# Substitutions in a minibinder against an MmcQ/YjbR family protein

The target was an MmcQ/YjbR family DNA-binding protein from Alphaproteobacteria.

Target sequence: MTRTDLIALYEAAIAASGKYPRKGKANPYTSANGHMFSQINKDDQLGIRLPKARQQDLLDSHGAGPFKSYGATMRDYVCLTEEMLGDPALITALLDEGFAFVSAMPPGGKK

Starting binder sequence: NKFLSEEEQYQAMNALILFLFENEDKVESKSKKAKIALKKEAIQFLEKKGYDPKFLEKYIIDVLFPN

Structure prediction before any mutation:
Amino acid sequence: MTRTDLIALYEAAIAASGKYPRKGKANPYTSANGHMFSQINKDDQLGIRLPKARQQDLLDSHGAGPFKSYGATMRDYVCLTEEMLGDPALITALLDEGFAFVSAMPPGGKK
Amino acid sequence: NKFLSEEEQYQAMNALILFLFENEDKVESKSKKAKIALKKEAIQFLEKKGYDPKFLEKYIIDVLFPN
Repeated sequence: MTRTDLIALYEAAIAASGKYPRKGKANPYTSANGHMFSQINKDDQLGIRLPKARQQDLLDSHGAGPFKSYGATMRDYVCLTEEMLGDPALITALLDEGFAFVSAMPPGGKK
Repeated sequence: NKFLSEEEQYQAMNALILFLFENEDKVESKSKKAKIALKKEAIQFLEKKGYDPKFLEKYIIDVLFPN
């Protein structure tokens, strides 16, 4: 899958939810409550931040492993596999779970 | 103590990643001058947010000046 195709899938999944805007330029991402919860990295991978139980579920069911951005392993992020990217409804569902996960956290950043 | 908690480290890293995403044109610039300026901006950004950027300085250099 090309980067252009991946971004198109990601943007369509965000639009299907309608709960959060797509941000960024060459590296699209979403955030809520001051926390990023999904992104497309420089290596053409889609990562979504999810609760630990869901991280384990997706590792077991799809072999989806850790996600890196700028060489750093991103805490709580799952790297979606090619199989998962072939399922648009799944992408939207996982984005909504990530949105809910960070929305329940204390607001991001120090003030 | 000089040791940052895991949560403080995570919050600082997340803030830095968002800063880099908002400045990705400079991160990918071929200009060494622009990258040196962005390194200073990243450190100042983290300090303004209340984070001690010291544990991230090498990481920032590695992102901006990969070898």

All structures and binding effects were computed rather than measured, and may be in error.

## M13→I

With the starting binder as the baseline, M13→I greatly raised predicted affinity. In binder helix 1, M13 had packed against target A72, whereas I13 only grazed it, and binder Y10 lost its hydrogen bond and packing with target R49. These contacts did not explain the gain, although a shorter, less flexible side chain may have fitted more easily. This design became the parent.

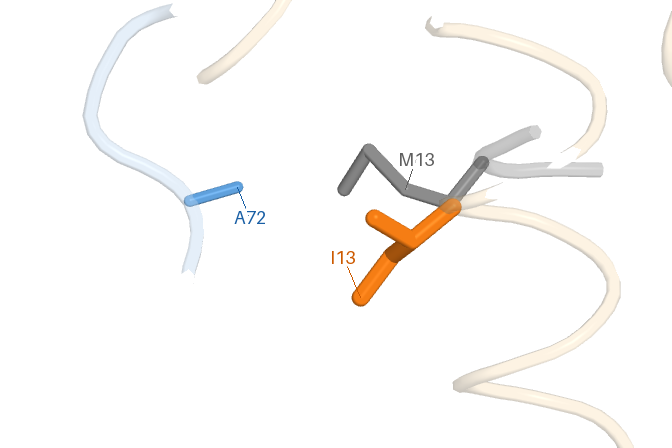
M13→I beside target A72, with the old side chain in gray, the new one in orange and target residues in blue. Only one of the repeated predictions is pictured each time, with dashes for its possible hydrogen bonds; the discussion ignores those that don't recur across predictions.

## N14→Q/Y59→V

Introducing N14→Q/Y59→V produced a large decline in predicted binding. The longer Q14 formed hydrogen bonds to the backbone of target G34 and M36, which N14 had not reached. In binder helix 3, Y59 had packed on target Y70 and A72 and hydrogen-bonded to the S69 and Y70 backbone; V59, small and lacking a hydroxyl, scarcely reached Y70. The pose also shifted. Losing the tyrosine was a plausible but unproven cause, and the parent was kept.

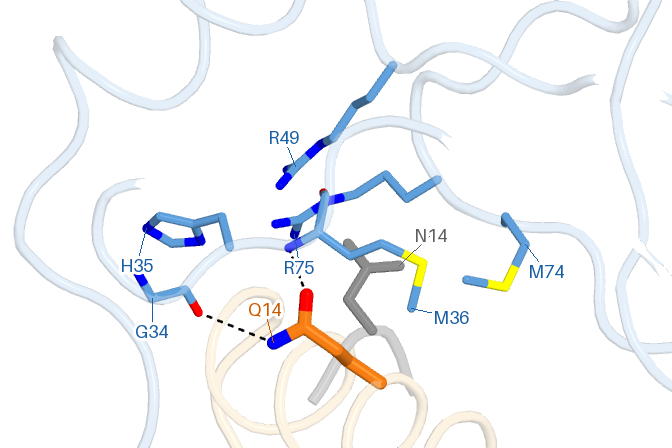
N14→Q with target G34, H35, M36, R49, M74 and R75.

## L18→F/K48→N

L18→F/K48→N was judged favorable for predicted binding. In helix 1, L18 had packed on target Y29 and M36, and the broader F18 ring extended this coverage to S31 and H35. Position 48, in binder helix 2, had no stable target contact before or after. Fuller coverage of the target's strands offered a reasonable explanation, but neither substitution was tested alone. Both were carried forward in the new parent.

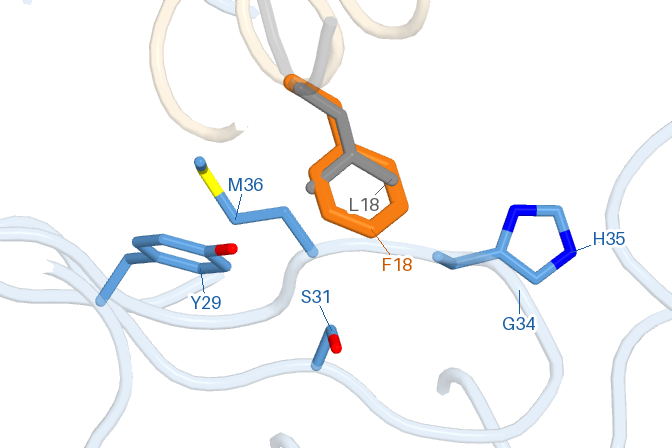
L18→F with target Y29, S31, G34, H35 and M36.

## N14→D/I17→V

Next to the parent, the N14→D/I17→V design was predicted to bind about equally well. N14 had hydrogen-bonded to the target R75 backbone, while the acidic D14 formed salt bridges with target R49 and R75. Shortening I17 to valine preserved packing on target M74 but gave up S69. The effects may have canceled, or both may have been small. The parent was unchanged.

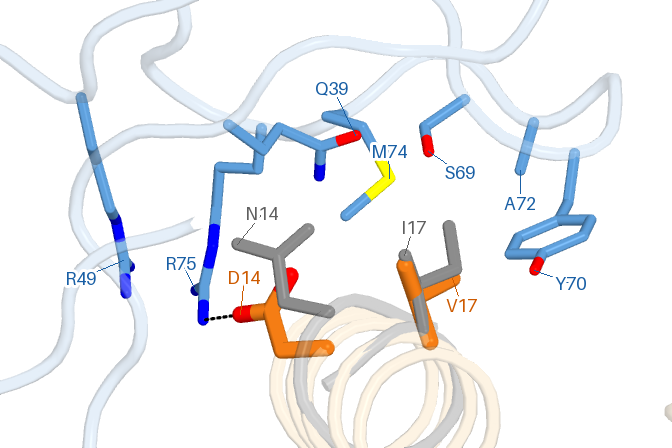
N14→D/I17→V with target Q39, R49, S69, Y70, A72, M74 and R75.

## I17→V/V63→P

I17→V/V63→P was classified as strongly affinity-reducing in the prediction. V17 packed on target Y70 and M74 instead of S69 and M74. In helix 3, P63 lost the packing that V63 had made on target Y70, and binder Y59 lost its own packing and hydrogen bond there. Because I17→V had been tolerated alongside N14→D, the likelier cause was proline, which lacks a backbone amide hydrogen and can distort a helix. Neither substitution was kept.

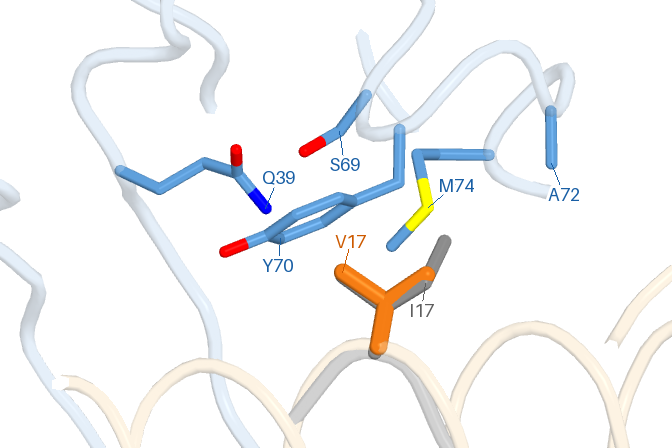
I17→V with target Q39, S69, Y70, A72 and M74.

## N14→D/L64→V

Relative to the parent, N14→D/L64→V sharply lowered predicted affinity. D14 again replaced the hydrogen bond to the target R75 backbone with salt bridges to R49 and R75. Neither L64 nor V64 contacted the target consistently. Since D14 had also appeared in a neutral design, the smaller, β-branched valine may have unsettled helix 3 or its packing within the binder, though the interface contacts did not establish this. The parent was retained.

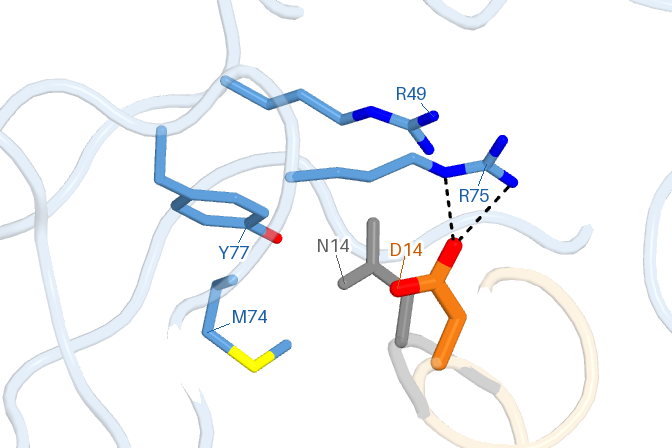
N14→D with target R49, M74, R75 and Y77.

## E7→D

Introducing E7→D gave essentially no shift in predicted binding. Near the start of helix 1, both E7 and the shorter D7 formed a salt bridge with target R75. The long, flexible arginine could apparently pair with a carboxylate at either distance. The parent kept E7.

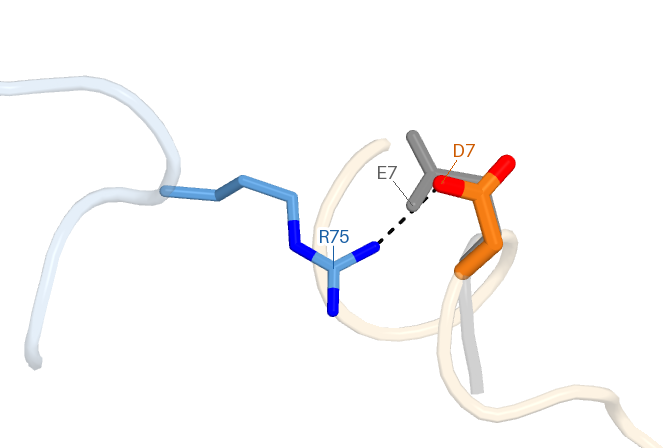
E7→D with target R75.

## F21→M/G50→A

F21→M/G50→A was judged unfavorable for predicted binding. M21 packed on the same target residues as F21: N27, Y29, M36, Q39 and Y70. In a binder loop, G50 had grazed target K110, and A50 made no lasting contact. The contacts thus offered little explanation. Flexible methionine may have filled the site less well than a flat ring, or alanine may have strained the loop. The design was discarded.

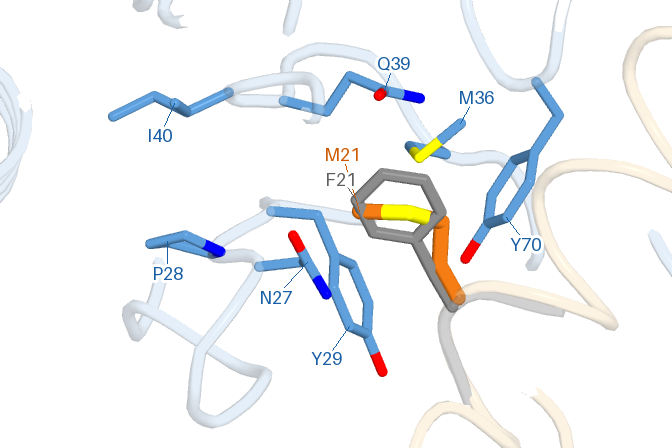
F21→M with target N27, P28, Y29, M36, Q39, I40 and Y70.

## E57→F

The E57→F design was expected to bind about as well as the parent. This helix 3 position made no sustained target contact as either glutamate or phenylalanine, so the added hydrophobic surface presumably had nothing on the target to pack against. The substitution was not adopted.

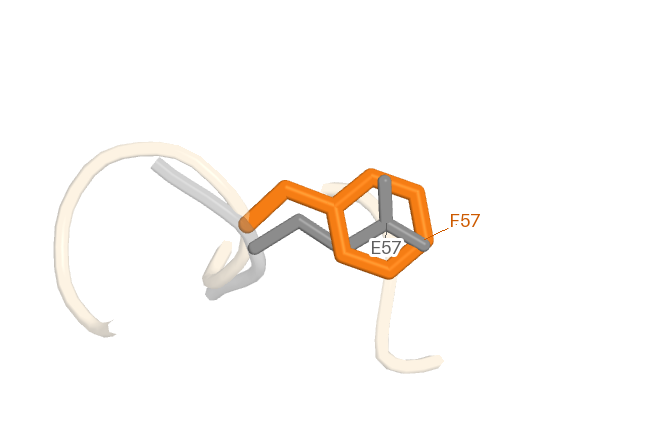
E57→F, with no target residue near enough to be drawn.

## F21→W

The prediction placed F21→W in the affinity-reducing class. Like F21, W21 packed on target N27, Y29, M36 and Q39. It also reached P28, I40 and N41 but no longer packed on Y70, and binder V27 lost its contact with that tyrosine too. The larger indole therefore appeared to gain new neighbors at the expense of the packing around target Y70. F21 remained in the parent.

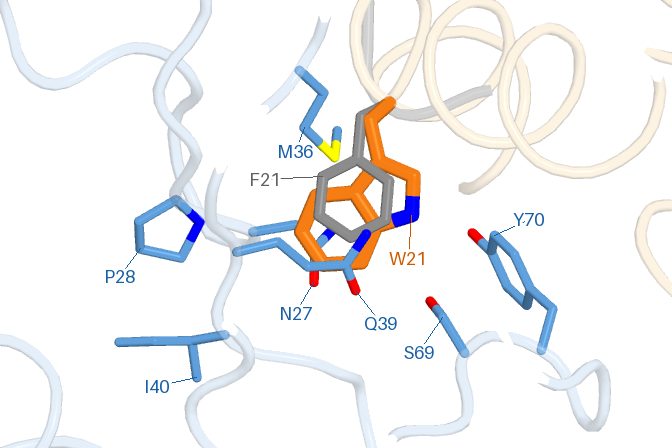
F21→W with target N27, P28, M36, Q39, I40, S69 and Y70.

## F18→M/E22→K

Against the parent baseline, F18→M/E22→K lowered predicted affinity. M18 retained the packing of F18 on target S31, H35 and M36 and added G34, but lost Y29. One turn along helix 1, E22 and K22 both made only marginal contact with target Y29. Either the loss of aromatic packing or a new positive charge near a lysine-rich target surface could have been responsible. Neither substitution was carried forward.

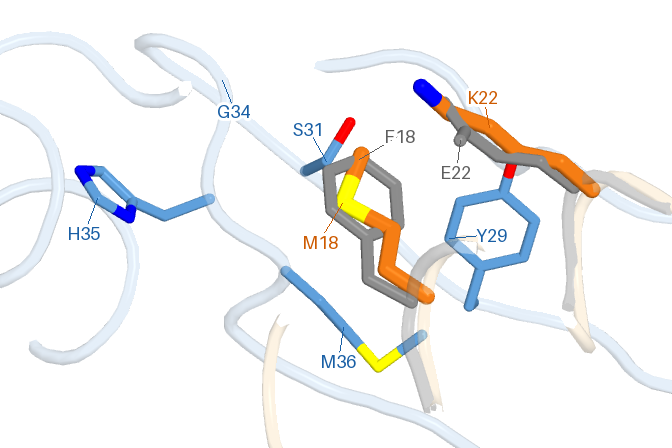
F18→M/E22→K with target Y29, S31, G34, H35 and M36.

## E22→D/V27→A

With E22→D/V27→A introduced, predicted binding declined steeply. Whereas E22 had only brushed target Y29, D22 hydrogen-bonded to it and formed a salt bridge with target K111. V27 had packed on target Y70, which the smaller A27 hardly reached. The new polar contacts may have been outweighed by lost hydrophobic packing, although aspartate's weaker helix propensity could also have contributed. The parent stayed in place.

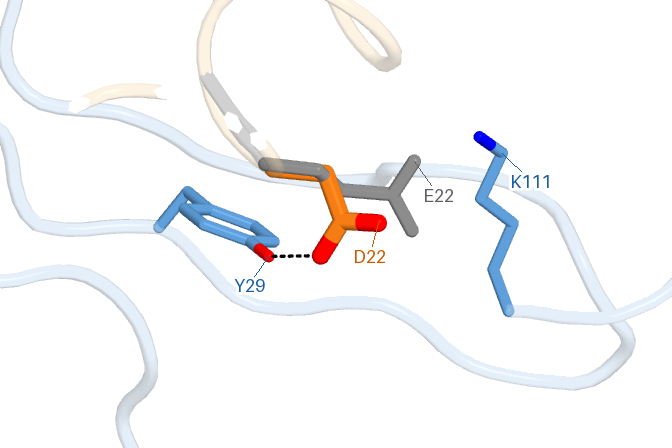
E22→D with target Y29 and K111.

## E24→F

E24→F was judged highly unfavorable for predicted binding. From helix 1, E24 had hydrogen-bonded to the backbone of target K25, A26 and N27. F24 packed on A26 and N27 but could not make those bonds, and neighboring binder D25 lost its salt bridge and packing with target K25. This target loop appeared to need an acceptor for its backbone amides, which a nonpolar ring could not supply. E24 was retained.

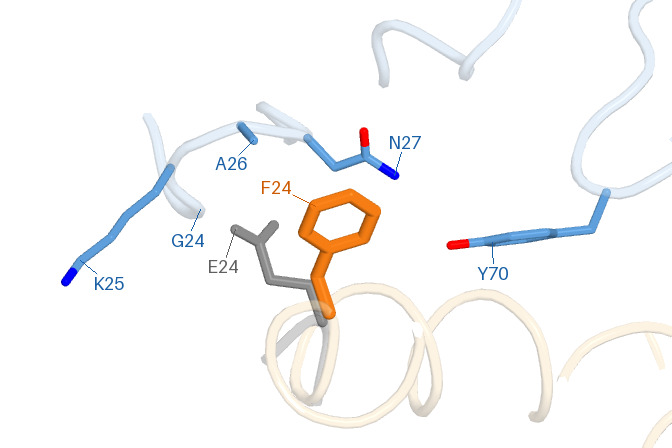
E24→F with target G24, K25, A26, N27 and Y70.

## E7→D/D25→E

Compared with the parent, the E7→D/D25→E design showed about the same modelled binding. D7 again preserved the salt bridge with target R75, while E25 lost the salt bridge and packing that D25 had made with target K25. As E7→D alone had been neutral, the D25 contact appeared dispensable, as exposed ion pairs often are. The parent was unchanged.

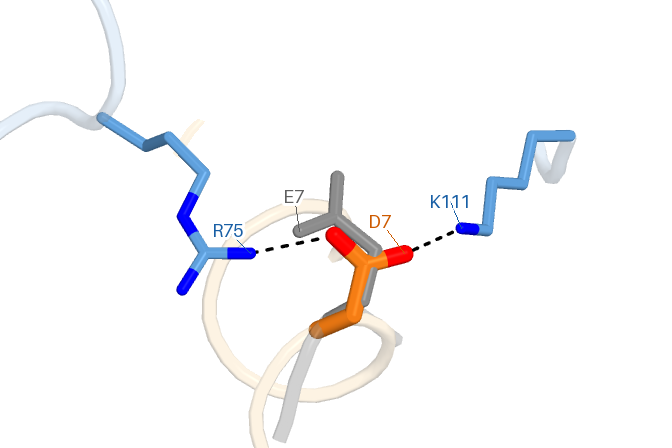
E7→D with target R75 and K111.

## E24→W

E24→W fell in the strongly affinity-reducing class of predictions. W24 packed on target A26 and N27 and formed a hydrogen bond with N27, but the backbone bonds from E24 to target K25, A26 and N27 were lost. Binder F18 also lost its packing on target H35. As with phenylalanine, aromatic bulk apparently could not replace the carboxylate against this loop. The design was set aside.

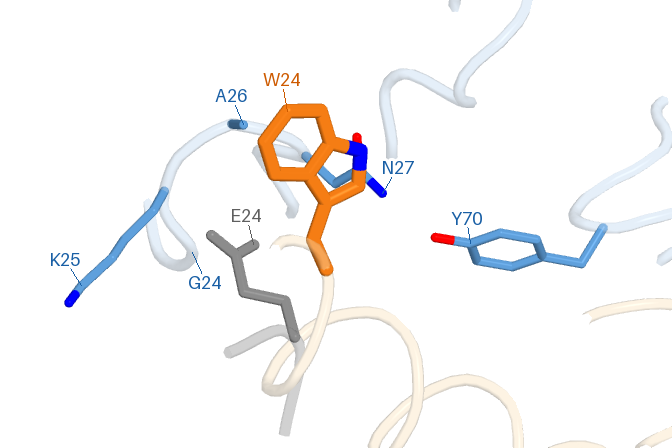
E24→W with target G24, K25, A26, N27 and Y70.

## Y10→K

Y10→K left predicted affinity near the parent baseline. In helix 1, both Y10 and K10 packed on target R75, and binder N14 gained packing on target M74 and R75. The aliphatic stem of lysine seemed an adequate replacement for the ring, with no evident penalty from its charge. The parent kept Y10.

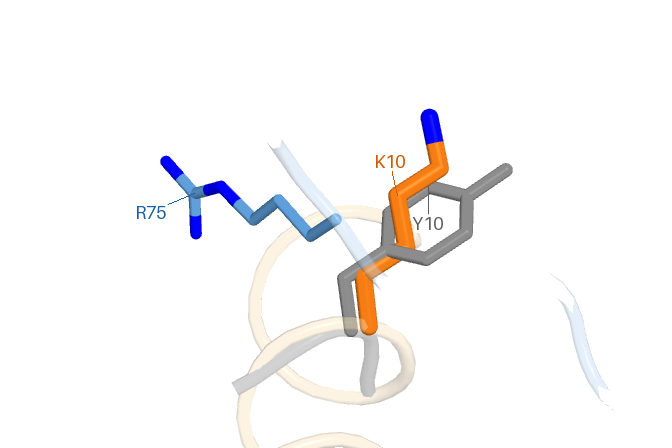
Y10→K with target R75.

## E8→D/E22→F

Introducing E8→D/E22→F brought no appreciable change in predicted binding. Neither E8 nor D8 held a contact with the target, and F22, like E22, lay only at the fringe of target Y29. Both helix 1 positions appeared peripheral in this parent, and neither substitution was adopted.

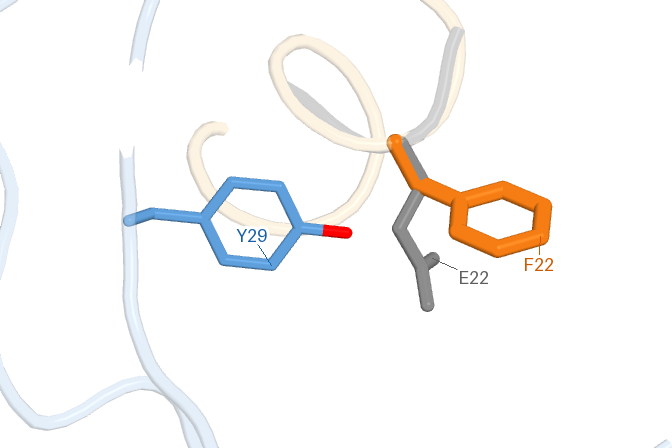
E22→F with target Y29.

## Final design and interface preferences

The best design overall carried M13→I/L18→F/K48→N. It had a confidently modelled interface and was predicted to bind far better than the starting binder.

Final binder sequence: NKFLSEEEQYQAINALIFFLFENEDKVESKSKKAKIALKKEAIQFLENKGYDPKFLEKYIIDVLFPN

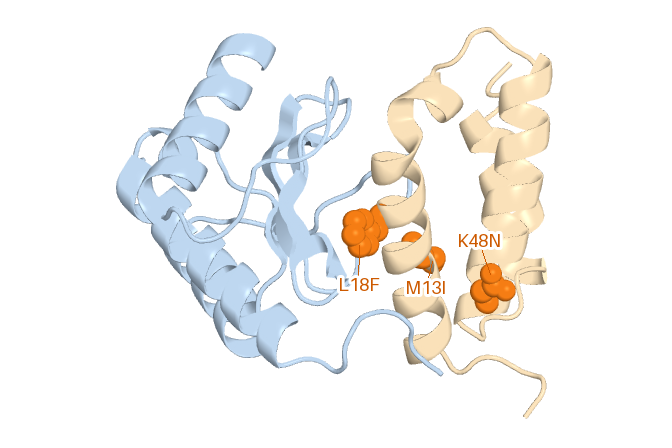
The final complex, with the target in pale blue, the binder in pale orange and side chains differing from the start as orange spheres.

The predictions favored a hydrophobic center on binder helix 1, with isoleucine over methionine at position 13 and phenylalanine at 18 and 21. F18 covered target Y29, S31, H35 and M36, while F21 spanned target N27, Y29, M36, Q39 and Y70. Tryptophan at 21 was disfavored, as were designs containing methionine at 18 or 21.

Target Y70 was surrounded by binder L20, F21, V27, Y59 and V63. The predictions favored keeping the tyrosine at 59 and the valines at 27 and 63, and avoiding proline at 63 or valine at 64, although this evidence came from paired substitutions.

The clearest polar preference was for glutamate at binder position 24, bonded to the backbone of target K25, A26 and N27; aromatic replacements caused large predicted losses. Binder E28 paired with target K42 but was not varied. Binder positions 7, 10, 25 and 57 tolerated the changes tested, and no design that added a salt bridge improved predicted binding. Overall, the predictions favored well-fitted aromatic packing, an intact cluster around target Y70 and a carboxylate against the target's K25–N27 loop.